Interviewer: The target is a DnaJ domain protein from Eubacteriales, with this sequence: MFCSVKKGKDKYGETYKFYLCERYRDKETGKIKSSDKYIMTLQYIDFTDIKVSIIAKHIKIVLAKREIVSELEQDLIYDKYLDIREKILERERAKEEEERKRQQEEYNQYREYYKSYSSGFSSGTSSINFDDTTKEVAREFIKLGYRAMAKKYHPDITKDNGEKMKSINEIKDKLENIF

The starting design is a 65-residue minibinder: MEKEISPEEFAKLSREERLRYFANLMNDALERNDDDKIEKYAIVRHDVMRKGLTYKEALEKYKAQ

Predicted starting complex, target first:
């Protein structure tokens, strides 16, 4: 006995149909036959956005509608769900990493453009003299930039022991001291 | 009602005893509607019984997520 999953599509996207399958030899014909029992259909979001505990309860409910339910059958379905979930989440992490690399490349090109444009500004000076209105706008600019960077490089996301977050905090402190 | 055992005690269990241990924990968590335990035991069991992690490794991996 094993759990099989068939991929398909509907108007909401990819579908995953779960079956419990049993192969046996037919005593009358001697041929290998299969008994496939439909269990449930899951959507892509059931692997990415829905908690495992909710899916585990759903599996319990679906199997309770059957006349005979064994721990082996439940375990086969749990294992198959978790196997597919892991593959999908690995694929999603890979897509996110590719997007980060693409954004970093765009930022690098943008930075090089603005370096050449900003060459007419005084740089490395500690004597920046803004008027009061500009100082207020500059403080808001720094605050909003800090919040965006802290969200992007949160230690829970970057998995770098908070190294980028430490750098972000230092940058904020230095920028606030320019005025 | 079901008691978690130490990784050291788990290591002494046979494969059948390990399967029974996780089944008892999961059934108890489902009866109590304890979502945190249901999720923990589903993931930890899969890591131990299907992916070959030790119980200690699976518990540490779960806590780190």
């Amino acid at each position: 006995m094993f759990c099989s999953v068939k991929k398909g599509k509907d108007k909401y996207g990819e579908t995953y149909k779960f079956y419990l399958c049993e192969r046996y030899r037919d005593k009358e014909t001697g041929k290998i036959k299969s008994s496939d029992k439909y269990i449930m259909t899951l959507q892509y979001i059931d692997f990415t956005d829905i908690k495992v505990s909710i899916i585990a309860k759903h599996i319990k409910i679906v199997l309770a509608k059957r006349e005979i339910v064994s721990e082996l059958e439940q375990d086969l379905i749990y294992d198959k769900y978790l196997d597919i979930r892991e593959k999908i989440l690995e694929r999603e992490r890979a897509k996110e990493e590719e997007e980060r690399k693409r954004q970093q490349e765009e930022y690098n090109q943008y930075r090089e453009y603005y370096k050449s444009y900003s060459s007419g500004f005084s740089s490395g000076t500690s004597s920046i003299n803004f008027d009061d209105t500009t100082k207020e706008v500059a403080r808001e600019f720094i605050k909003l930039g800090y919040r965006a960077m802290a969200k992007k490089y949160h230690p829970d996301i970057t998995k770098d022991n908070g190294e980028k977050m430490k750098s972000i905090n230092e940058i904020k402190d230095k920028l606030e001291n320019i005025f | 009602m079901e008691k978690e055992i130490s990784p050291e005690e788990f290591a002494k269990l046979s494969r059948e005893e390990r399967l029974r241990y996780f089944a008892n924990l999961m059934n108890d968590a489902l009866e109590r509607n304890d979502d945190d335990k249901i999720e923990k035991y589903a993931i930890v069991r899969h890591d131990v019984m299907r992916k070959g992690l030790t119980y200690k490794e699976a518990l540490e991996k779960y806590k780190a997520q």

Where does it sit?

Designer: Against a mostly helical surface. The target offers nonpolar side chains at Val52, Ala56, Tyr78 and Leu82, positive charges at Lys57 and Lys60, and an acidic run of Glu71, Asp75, Asp79, Asp83 and Glu86. The binder faces them with its second and third helices. Every structure and outcome here reflects a prediction model's view of the interface rather than a lab measurement.

Interviewer: What happens with p.Ala42Ile, in the binder's third helix?

Designer: Predicted affinity rises sharply, and this becomes the running best. Alanine only grazes target Val52 and Leu82, whereas isoleucine rests against Tyr78 and Leu82. The larger, branched side chain probably fills nonpolar space that a methyl group leaves open.

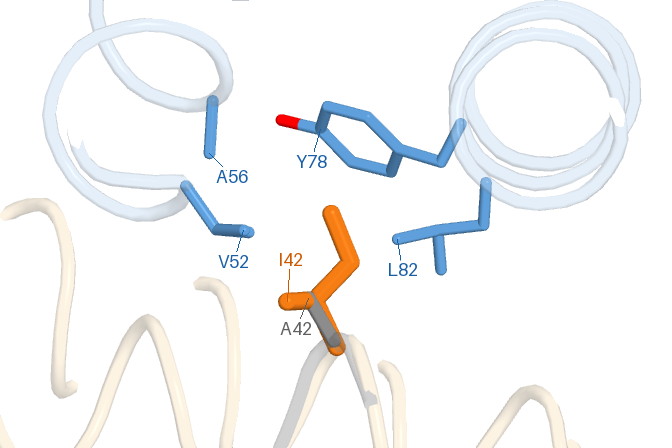
The p.Ala42Ile edit, with the old side chain gray, the new one orange, and target Val52, Ala56, Tyr78 and Leu82 blue. Here and below, any dashes link polar atoms that lie close in one sampled model; only those that persist from model to model count as bonds in the text.

Interviewer: How about p.Asp35Leu with p.Lys51Arg, in the same helix?

Designer: The score is about level, so neither is kept. Leucine preserves Asp35's contact with target Ser53 but gives up its salt bridge to Lys57. Arginine, like the lysine it replaces, pairs with target Glu86. The Lys57 bridge may be dispensable, though the edits could offset each other.

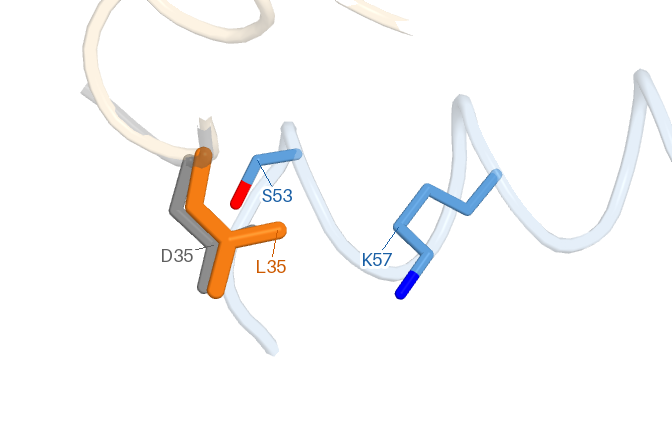
The p.Asp35Leu edit beside target Ser53 and Lys57.

Interviewer: And p.Ile38Gln, also in the third helix?

Designer: The calculation strongly disfavors it. Isoleucine lies against target Ser53 and Lys57, while glutamine merely brushes Lys57. Binder Ile42 also loses its packing against target Tyr78 and Leu82, and binder Arg50 switches its salt bridge from Asp83 to Asp79. A polar side chain here seems to unsettle the wider interface.

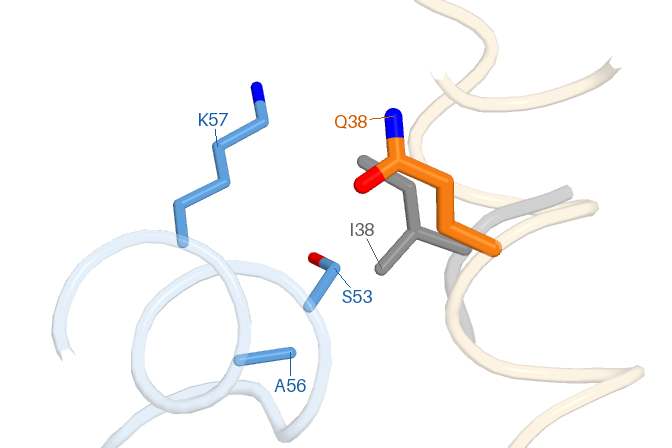
The p.Ile38Gln edit with target Ser53, Ala56 and Lys57.

Interviewer: What of p.Asn27Leu in the second helix, with p.Glu39Asp in the third?

Designer: Predicted affinity falls steeply. Both original residues touch the target only lightly. Leu27 finds no lasting partner, while Asp39 gains a salt bridge to the target's Lys51 and hydrogen bonds to its Ser53. Binder Leu30, meanwhile, slips off target Lys57. New polar contacts don't guarantee improvement, and neither edit can be blamed alone.

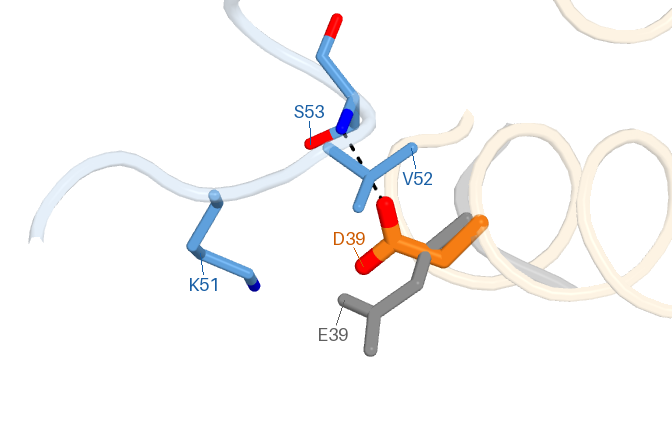
The p.Glu39Asp edit with target Lys51, Val52 and Ser53.

Interviewer: How does p.Lys51Thr fare?

Designer: It is far inferior by the score. The binder's Lys51 forms a salt bridge with target Glu86, and threonine makes no consistent contact. Since arginine preserves that bridge in the earlier trial, this position appears to need a long, positively charged side chain.

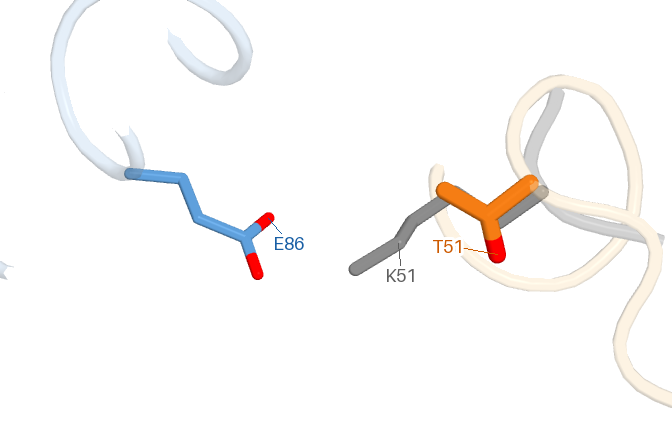
The binder's p.Lys51Thr edit with target Glu86.

Interviewer: What does p.Leu30Val do in the second helix?

Designer: Predicted affinity hardly moves, and leucine stays. Leucine reaches target Lys57 and Lys60, the shorter valine only Lys60. Binder Asn27 gains a hydrogen bond to that same Lys60, which may compensate.

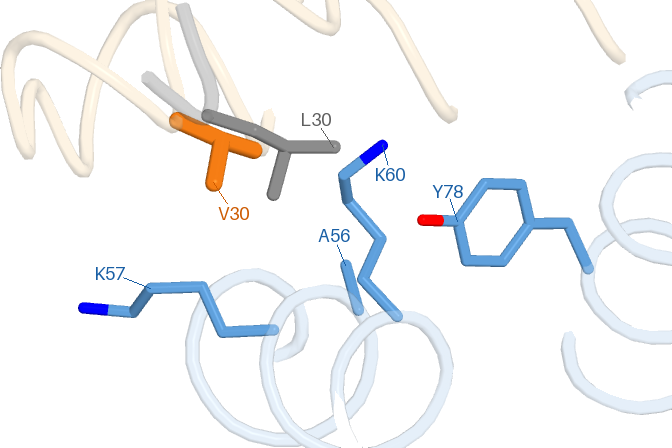
The p.Leu30Val edit among target Ala56, Lys57, Lys60 and Tyr78.

Interviewer: And p.Leu30Phe together with p.Arg45Tyr, a third-helix edit?

Designer: That pair is heavily disfavored by the calculation. Phenylalanine keeps leucine's contacts and adds target Ala56. Tyrosine still touches target Asp75, but offers it a hydrogen bond in place of arginine's salt bridges to Asp75 and Asp79. Binder Met26 also comes away from target Tyr78. Losing positive charge opposite the acidic run is a plausible cause, though this trial doesn't isolate it.

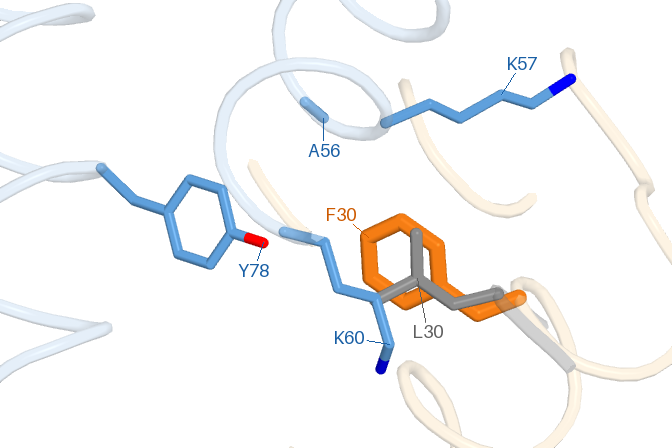
The p.Leu30Phe edit among target Ala56, Lys57, Lys60 and Tyr78.

Interviewer: What about p.Ala23Gly, in the second helix, with p.Glu39Met?

Designer: There is a large fall in predicted affinity. The contacts don't explain it: before and after, position 23 skims target Glu71, and position 39 skims Val52 and Ser53. Glycine often destabilizes helices, but that is only a possibility here.

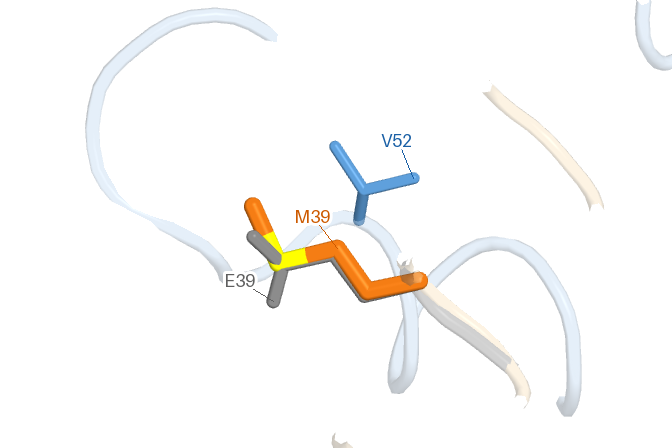
The p.Glu39Met edit near target Val52.

Interviewer: How does p.Leu30Gln compare?

Designer: It roughly ties with the running best and isn't kept. Glutamine loses leucine's packing against target Lys57, stays against Lys60, and hydrogen bonds to Lys60 and Tyr78. Position 30 apparently tolerates a polar group that finds partners.

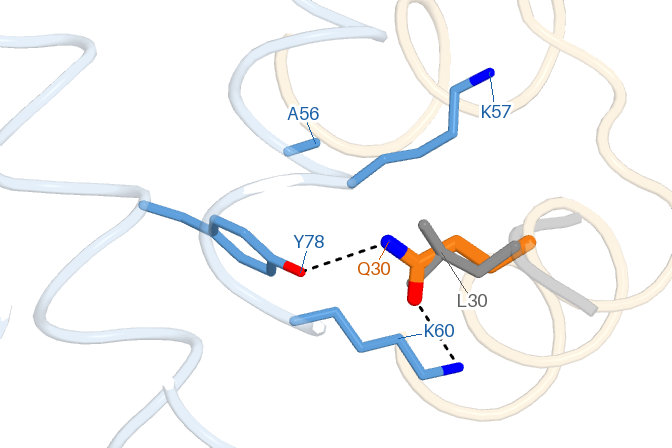
The p.Leu30Gln edit with target Ala56, Lys57, Lys60 and Tyr78.

Interviewer: And p.Met26Arg with p.Leu30Phe, both in the second helix?

Designer: The calculation favors the pair, and both join Ile42 in the running best. Arginine retains methionine's packing against target Tyr78 and adds salt bridges to Glu71 and Asp75. Phenylalanine again covers target Ala56 as well as Lys57 and Lys60. Elsewhere, binder Asn27, Glu39 and Ile43 gain contacts with target Glu71, Val52 and Leu82 respectively, while binder Ile38 loses Lys57. Arginine's long stem and charged tip seem suited to a ring flanked by acids, but the credit belongs to the pair.

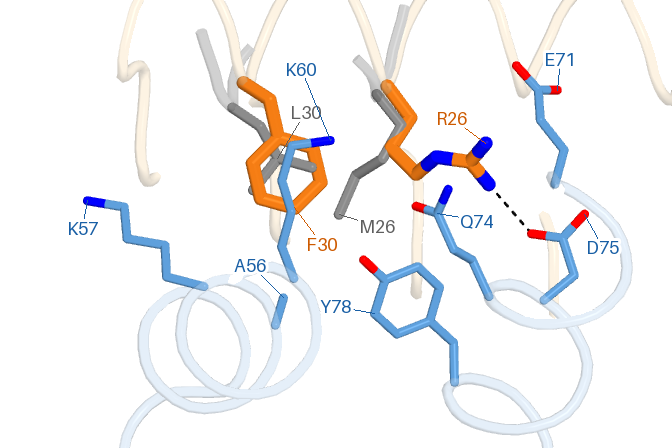
The p.Met26Arg and p.Leu30Phe edits with target Ala56, Lys57, Lys60, Glu71, Gln74, Asp75 and Tyr78.

Interviewer: On that design, what comes of p.Glu39Ala with p.Tyr62Phe?

Designer: The score is essentially unchanged, so neither carries forward. Alanine contacts target Val52 as glutamate does, suggesting that the charge isn't needed. Position 62, in the binder's fourth helix, has no lasting target contact with either ring.

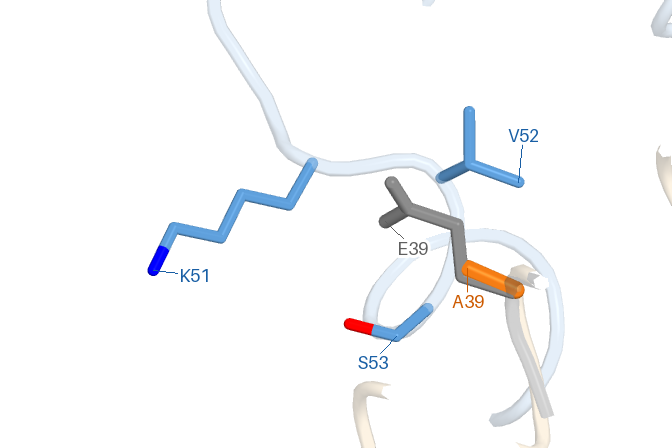
The p.Glu39Ala edit beside target Lys51, Val52 and Ser53.

Interviewer: What happens with p.Ile38Asp?

Designer: Predicted affinity falls a long way. Aspartate trades isoleucine's packing against target Ser53 for a salt bridge to Lys60. Binder Phe30 loses its hold on target Ala56 and Lys57, and binder Asn33, in a loop, loses its hydrogen bond to Lys57. As with glutamine, a polar replacement appears to disturb the surrounding packing.

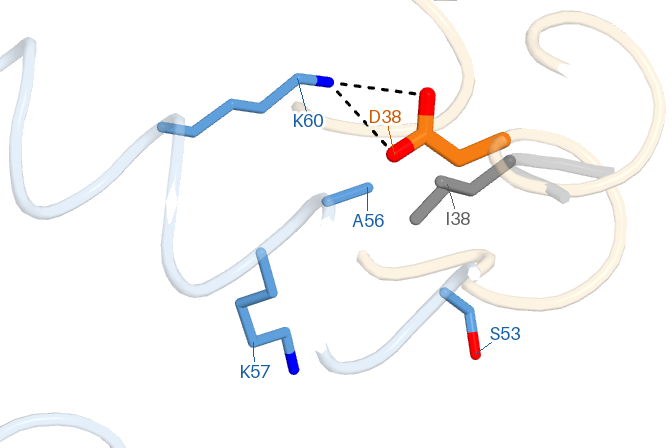
The p.Ile38Asp edit with target Ser53, Ala56, Lys57 and Lys60.

Interviewer: And p.Asp36Tyr, in the third helix?

Designer: The calculation has no real preference, and aspartate stays. Neither side chain engages the target consistently. Binder Ile38 regains contact with target Lys57, without evident benefit.

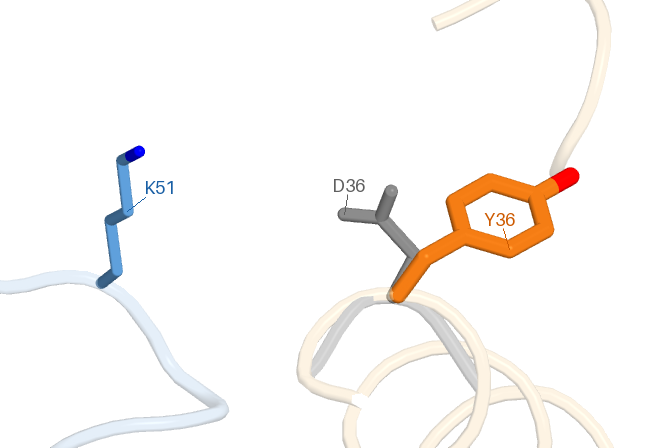
The p.Asp36Tyr edit with the target's Lys51.

Interviewer: How about p.Arg20Gln with p.Phe30Ile, in the second helix?

Designer: That design is inferior by the score. Position 20 has no stable target contact in either the running best or the variant. At position 30, isoleucine keeps target Lys60 but loses Ala56 and Lys57, although binder Ile38 picks up Lys57. Losing the ring's broad coverage is the likelier cause, but removing Arg20's charge could contribute.

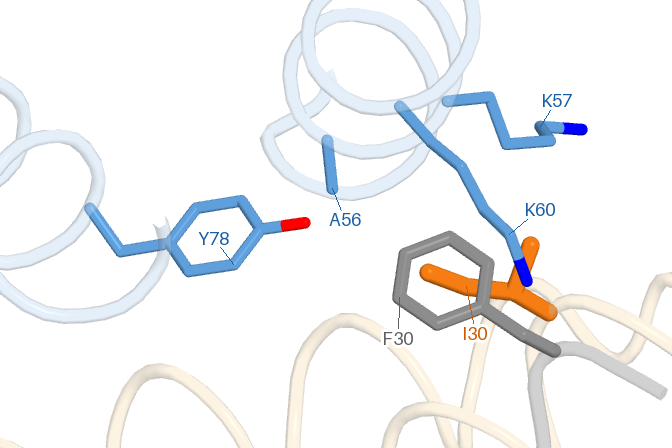
The p.Phe30Ile edit among target Ala56, Lys57, Lys60 and Tyr78.

Interviewer: What if p.Asp36Tyr comes with p.Lys63Ala, in the fourth helix?

Designer: Predicted affinity holds about steady, and the running best stands. Neither position has a regular partner on the target, before or after. Binder Ile38 again recovers its contact with target Lys57.

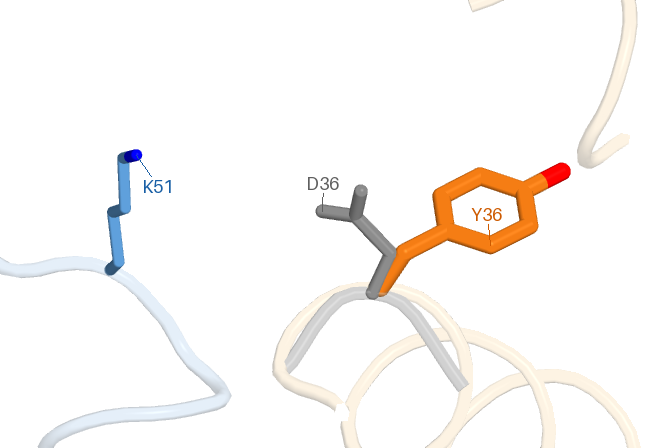
The p.Asp36Tyr edit in this pair, with the target's Lys51.

Interviewer: And p.Asn27Lys?

Designer: It is comparable by the score and isn't adopted. Asparagine hydrogen bonds to target Glu71, while lysine settles on no partner. That bond seems to matter little, and a positive charge near the acids doesn't automatically form a salt bridge.

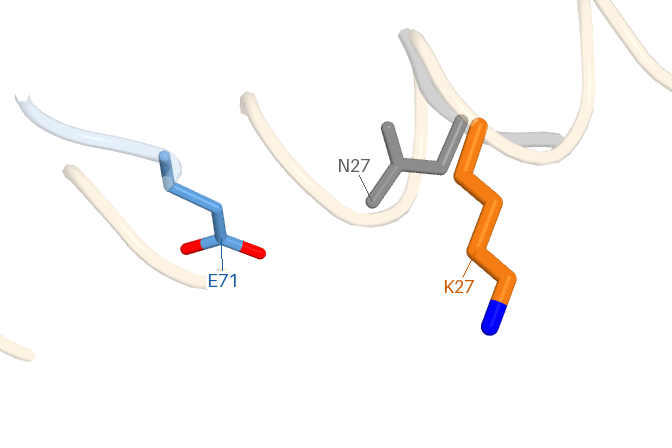
The p.Asn27Lys edit with target Glu71.

Interviewer: Which design is best overall?

Designer: The one carrying p.Met26Arg, p.Leu30Phe and p.Ala42Ile. It is far superior to the start by the score, and its interface is predicted with confidence. Its sequence is: MEKEISPEEFAKLSREERLRYFANLRNDAFERNDDDKIEKYIIVRHDVMRKGLTYKEALEKYKAQ

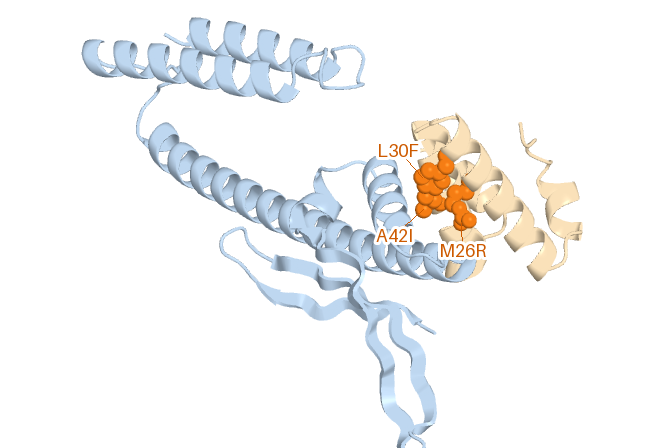
The final complex, with the target pale blue, the binder pale orange, and the changed side chains Arg26, Phe30 and Ile42 as orange spheres.

Interviewer: So what does this target want from a binder?

Designer: The predictions favor nonpolar packing alongside long, positive side chains facing the acidic run. Single edits give the clearest evidence: binder Ile42 against target Tyr78, binder Ile38 against target Ser53, and binder Lys51 reaching target Glu86. Paired edits suggest arginine at binder position 26 for target Glu71 and Asp75, and at 45 for Asp75 and Asp79. They also support phenylalanine at 30, over target Ala56, Lys57 and Lys60, though valine and glutamine each match leucine there. Binder His46 and Arg50 engage target Asp79 and Asp83, but no trial varies them.

The calculation disfavors glutamine or aspartate at binder position 38 and a short, neutral side chain at 51. Less certainly, it warns against losing the charge at 45 or putting glycine at 23. It is largely indifferent to the edits at 36, 62 and 63, and it need not reward a new salt bridge that comes at the expense of neighboring packing.